The target is an acylphosphatase from Chlorobium, a small enzyme that hydrolyzes acyl phosphates. Its binding site spans a helical face, neighboring loops and strands near the end of the chain.

Target sequence: MTRRVHLIVSGRVQSVGFRMFIDRAARELQLSGWVKNLTGGNVEVNAQGAAPMIDELIKRAETGPSKSQVTGISIRELEPDSSLSGFSVIF

The binder is a nanobody, with this starting sequence: QVQLVESGGGLVQAGGSLRLSCAASRSLSSYDEVGWYRQAPGKQRELVADILSDGTADYADSVKGRFTIARDNAKNTAYLQMNSLKPEDTAVYYCNAETSDPDIGELWGQGTQVTVSS

Numbering is sequential along each chain, not by an antibody scheme. Each round makes replacements in the template, the best design so far, and is compared with it. All structures and outcomes are computed, so real binding may differ.

## Round 1

Q: What does Y59->K do in the binder's CDR2?

A: Predicted affinity is about the same, so the template stays. Y59's backbone hydrogen bonds to the target's R24, whereas K59 only grazes the target's M20. That bond appears dispensable here.

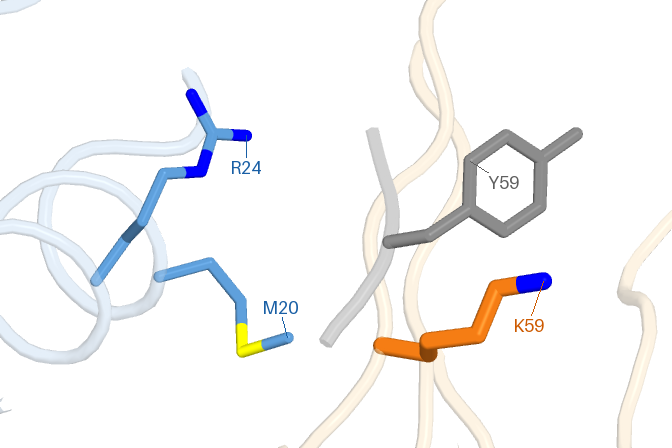
Y59->K near the target's M20 and R24, with the old side chain gray, the new one orange and target residues blue. The close-ups each come from a single predicted structure, whose polar contacts are dashed; the text follows the consensus of the predictions, so the two can differ.

## Round 2

Q: How does E33->Y fare in CDR1?

A: Computed binding goes down sharply. E33 rests against the target's S15 and hydrogen bonds to its G17 backbone. With tyrosine, the model cannot place the binder reliably, suggesting that a bulky, neutral ring suits this polar spot poorly.

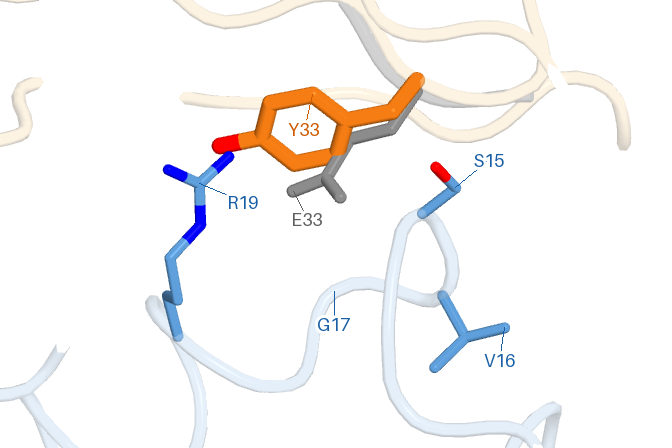
E33->Y, laid onto the earlier pose, near the target's S15, G17 and R19.

## Round 3

Q: What happens with Y59->K/S100->R/E106->N, spanning CDR2 and CDR3?

A: Predicted affinity increases, and this becomes the template. K59 keeps the backbone bond to the target's R24. Position 100 trades a backbone bond to the target's S15 for a positive charge near its R12, also positive. E106 brushes the target's R19, while N106 has no lasting contact. These contacts do not explain the gain.

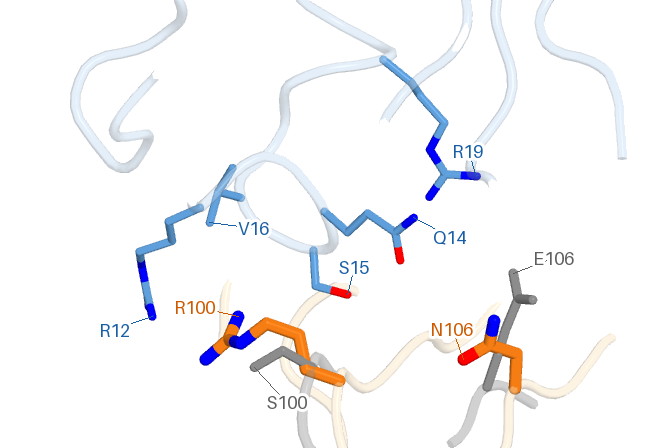
S100->R/E106->N near the target's R12, S15 and R19.

## Round 4

Q: What follows from D58->F in CDR2?

A: It is predicted to weaken binding greatly. Both side chains lie against the target's M20, but only aspartate forms a salt bridge with its R24. Losing that charge pair probably contributes.

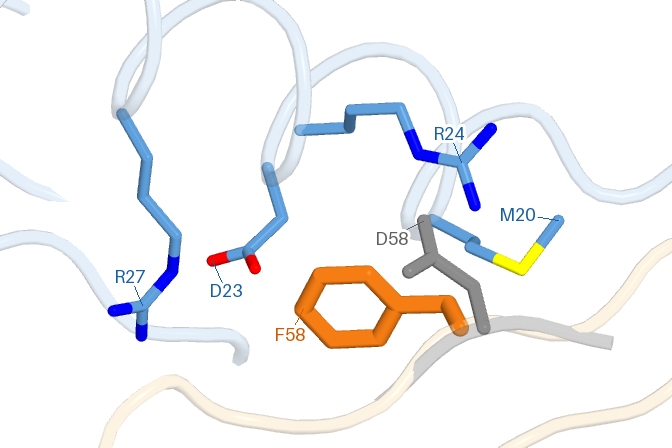
D58->F, with the old binder laid onto the new pose, near the target's M20 and R24.

## Round 5

Q: What is the effect of E33->D?

A: Predicted binding is far weaker. In this template, E33 touches the target's S15 and forms a salt bridge with its R19. Aspartate keeps the charge but yields no dependable pose, so glutamate's longer reach seems to matter.

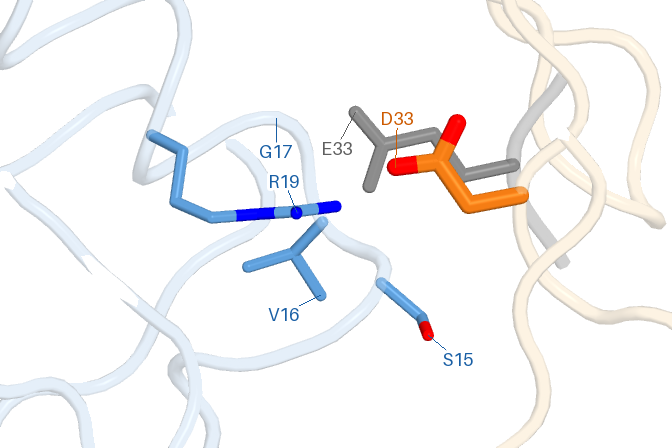
E33->D near the target's S15, G17 and R19.

## Round 6

Q: How does the pair E33->T/R100->E perform?

A: The variant is predicted to bind much worse, and its placement is uncertain. Threonine cannot reproduce E33's salt bridge to the target's R19. E100 might complement the target's R12 better than R100 does, but its own effect cannot be separated.

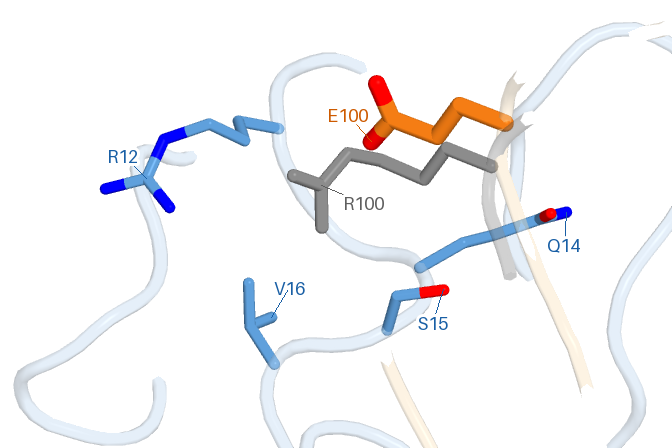
R100->E near the target's R12, Q14 and S15.

## Round 7

Q: What comes of K59->Y, restoring the original residue?

A: Computed binding barely moves, and the template keeps K59. Both residues bond to the target's R24 through their backbone. Round 3's gain therefore probably comes from S100->R, E106->N or both.

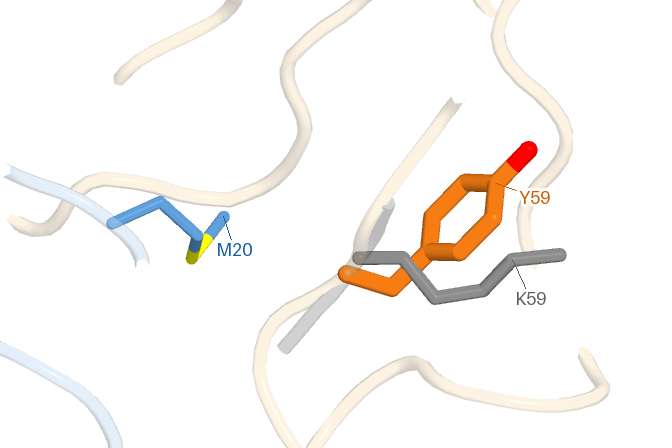
K59->Y near the target's M20.

## Round 8

Q: What does L52->I/E98->L/R100->Y do across CDR2 and CDR3?

A: Predicted affinity decreases steeply, with no trustworthy pose. In the template, L52 contacts the target's V16 and K67, and R100 lies near its R12. E98 forms a salt bridge with the target's R19 and a hydrogen bond with its N37. Leucine can make neither, a plausible but unisolated cause.

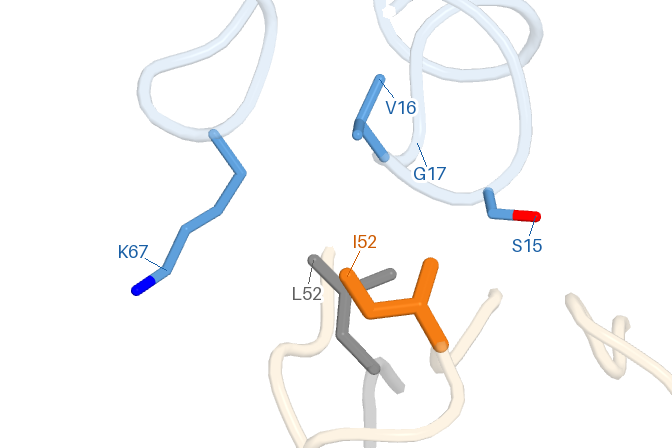
L52->I near the target's V16 and K67.

## Round 9

Q: How does E98->D fare in CDR3?

A: It is predicted to strengthen binding, and is carried forward. D98 keeps the salt bridge to the target's R19 but drops the bond to its N37. The binder's D32 gains a hydrogen bond to the target's S15, and its N96 and N106 now meet the target's F91. The shorter acid may let these neighbors settle closer.

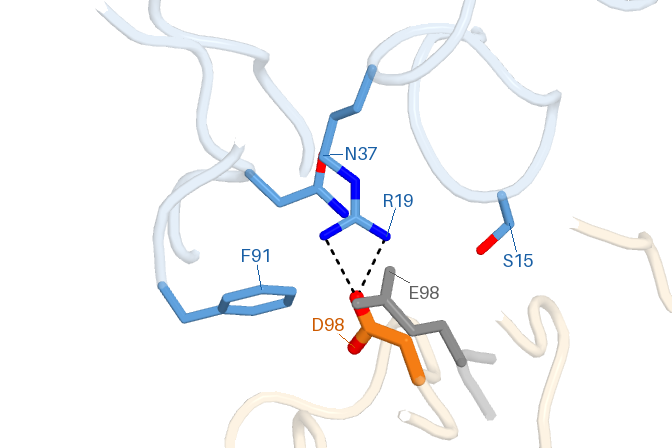
E98->D near the target's R19, N37 and F91.

## Round 10

Q: What happens with E33->Q/T56->V/K59->R in CDR1 and CDR2?

A: Computed binding goes far down, and the model finds no convincing arrangement. In the template, T56 touches the target's K67, K59 bonds to its R24, and E33 engages its S15, G17 and R19. Glutamine has glutamate's length without its charge, so the lost R19 salt bridge is a suspect, though the other replacements may contribute.

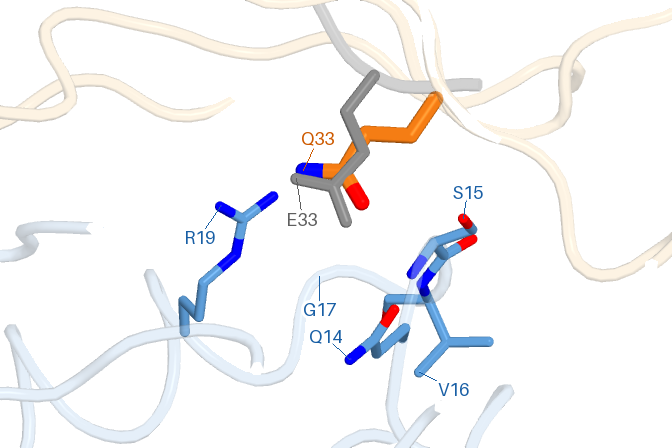
E33->Q near the target's S15, G17 and R19.

## Round 11

Q: What is the effect of D98->R?

A: Predicted binding is much weaker, and the pose becomes unreliable. A positive side chain replaces the acid paired with the target's R19, likely turning attraction into repulsion.

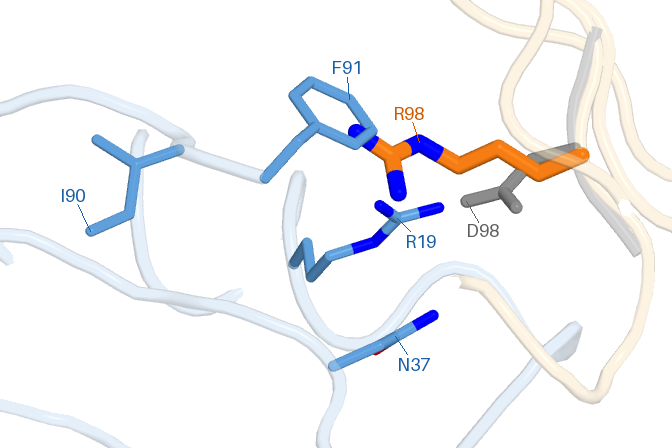
D98->R, laid onto the earlier pose, near the target's R19, N37 and F91.

## Round 12

Q: What follows from D32->Y/L52->I/D58->I in CDR1 and CDR2?

A: Predicted affinity decreases markedly. Y32 only skims the target's S15, losing D32's hydrogen bond. I52 preserves leucine's contacts with the target's V16 and K67. I58 touches the target's M20 and R24 but cannot form the salt bridge. The two lost polar interactions are the likelier causes.

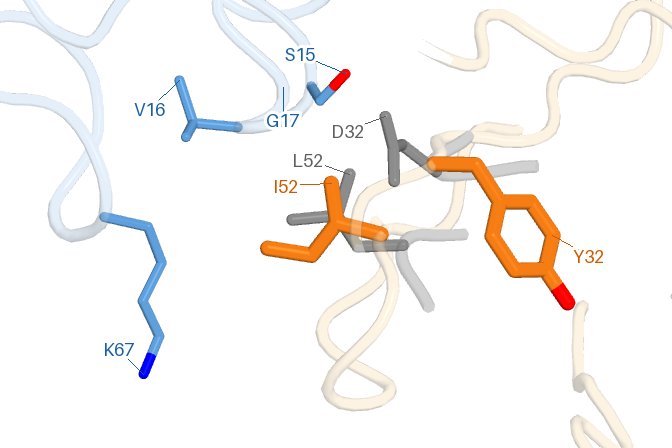
D32->Y/L52->I near the target's S15, V16 and K67.

## Round 13

Q: How does D50->L/N106->V perform in CDR2 and CDR3?

A: This design is predicted to bind far worse. Position 50 still meets the target's M20, and position 106 its F91, but the binder's L47 loses the target's V89 and its D61 stops lying against the target's R24. Hydrophobic side chains look suitable for M20 and F91, yet this pair may disturb the surrounding fit.

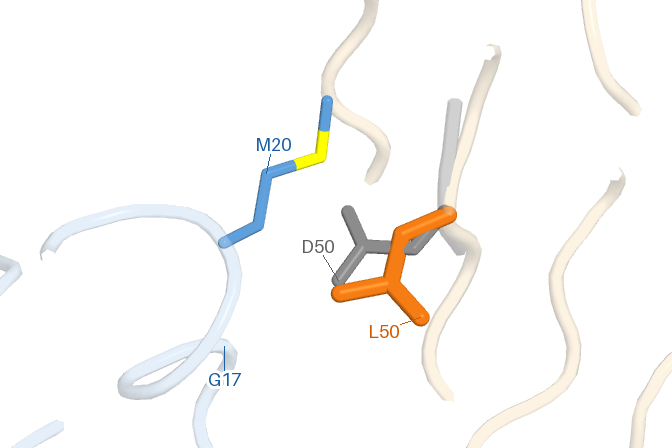
D50->L near the target's G17 and M20.

## Round 14

Q: What comes of D58->E/N106->D?

A: Computed binding goes down substantially. E58 retains aspartate's contacts with the target's M20 and R24, while position 106 leaves the target's F91 for a salt bridge with its R19. Elsewhere, contacts come and go, with the binder's D32 losing the S15 hydrogen bond and its N96 losing F91. An extra salt bridge does not guarantee a better fit.

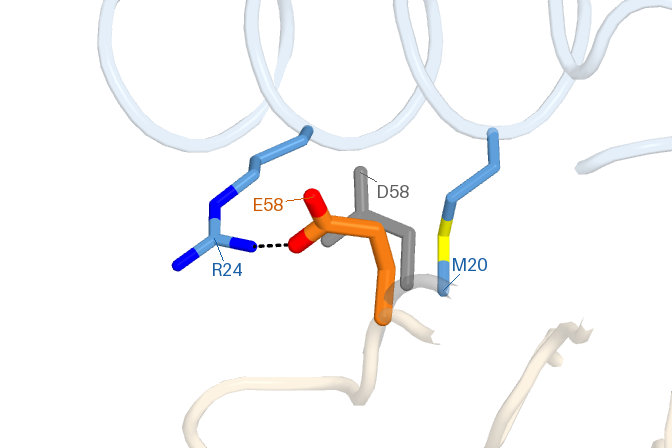
D58->E near the target's M20 and R24.

## Round 15

Q: What does K59->A/I104->Y do in CDR2 and CDR3?

A: Predicted binding is stronger, making this the template. A59 keeps the backbone bond to the target's R24, and neither residue at 104 makes a persistent target contact. The contacts leave the improvement unexplained, and neither replacement can be credited alone.

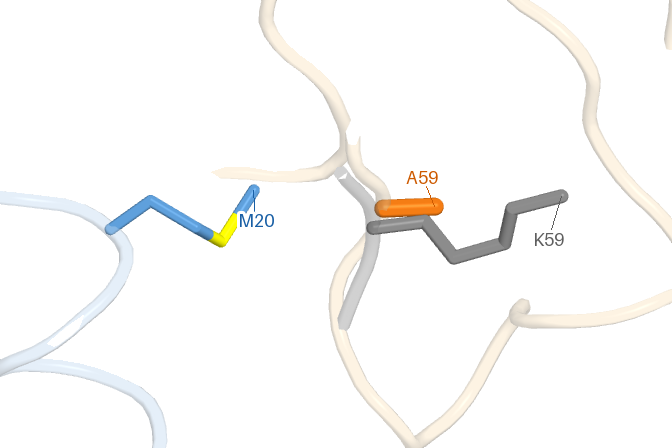
K59->A near the target's M20.

## Round 16

Q: How does D98->G fare?

A: Predicted affinity decreases sharply. Glycine loses the salt bridge to the target's R19 and scarcely reaches its S15. The binder shifts, and its D32 loses S15, although its Y37 gains a hydrogen bond to R19. The acid appears to help hold the pose.

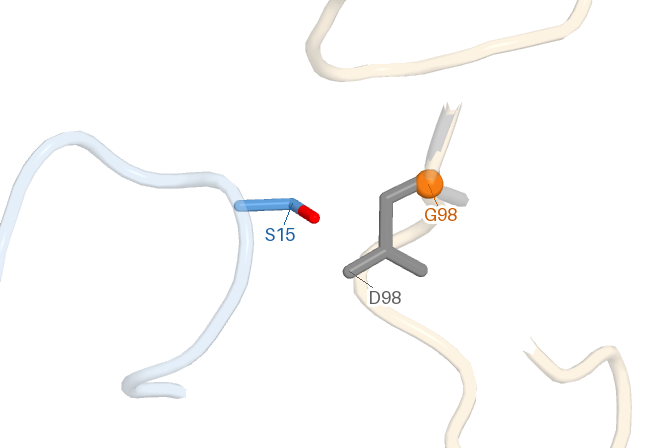
D98->G, with the old binder laid onto the new pose, near the target's S15.

## Round 17

Q: What happens with E33->Q/D98->Y?

A: The pair is predicted to weaken binding severely, leaving no credible pose. Both original acids form salt bridges with the target's R19, and neither neutral replacement can do so.

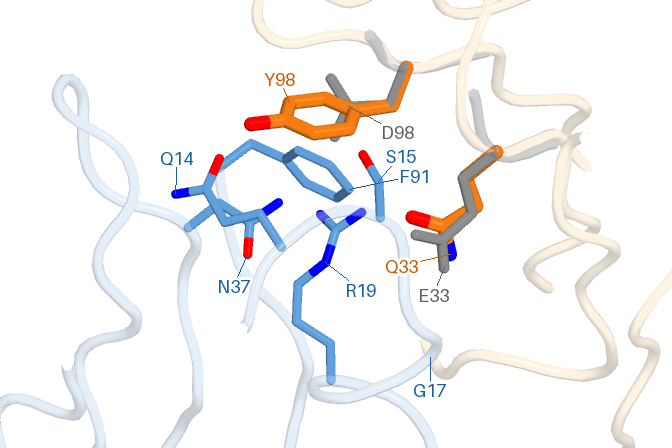
E33->Q/D98->Y, laid onto the earlier pose, near the target's S15, R19 and F91.

## What the target wants

The best design comes from round 15 and carries Y59->A/E98->D/S100->R/I104->Y/E106->N. It is predicted to bind far better than the start, with a confidently modelled interface.

Its sequence: QVQLVESGGGLVQAGGSLRLSCAASRSLSSYDEVGWYRQAPGKQRELVADILSDGTADAADSVKGRFTIARDNAKNTAYLQMNSLKPEDTAVYYCNADTRDPDYGNLWGQGTQVTVSS

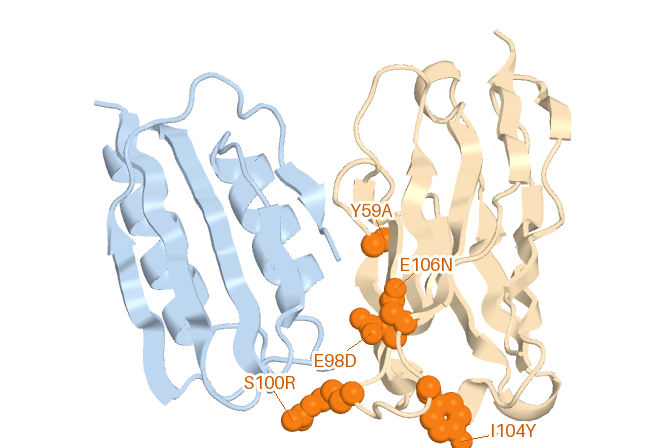
The final complex, with the target pale blue, the binder pale orange and side chains that differ from the start as orange spheres.

The predictions favor acids of the right length facing the target's arginines. Its R19 pairs best with glutamate at binder position 33 and aspartate at 98, and its R24 with aspartate at 58. The binder's D32 hydrogen bonds to the target's S15, and its D54, never varied, pairs with the target's K67.

Around these charges, the binder's L47 and D50 cover the target's M20, and its L52 covers V16. Its Y37, N96, N106 and W108 gather around the target's F91. These roles rest on modelled contacts rather than isolated replacements. Position 59 contributes through its backbone and accepts tyrosine, lysine or alanine.

The predictions argue against shortening E33, removing or reversing the charges facing R19, and swapping D58 for a hydrophobic residue. Making positions 50 and 106 hydrophobic together also fares poorly, even beside nonpolar target residues.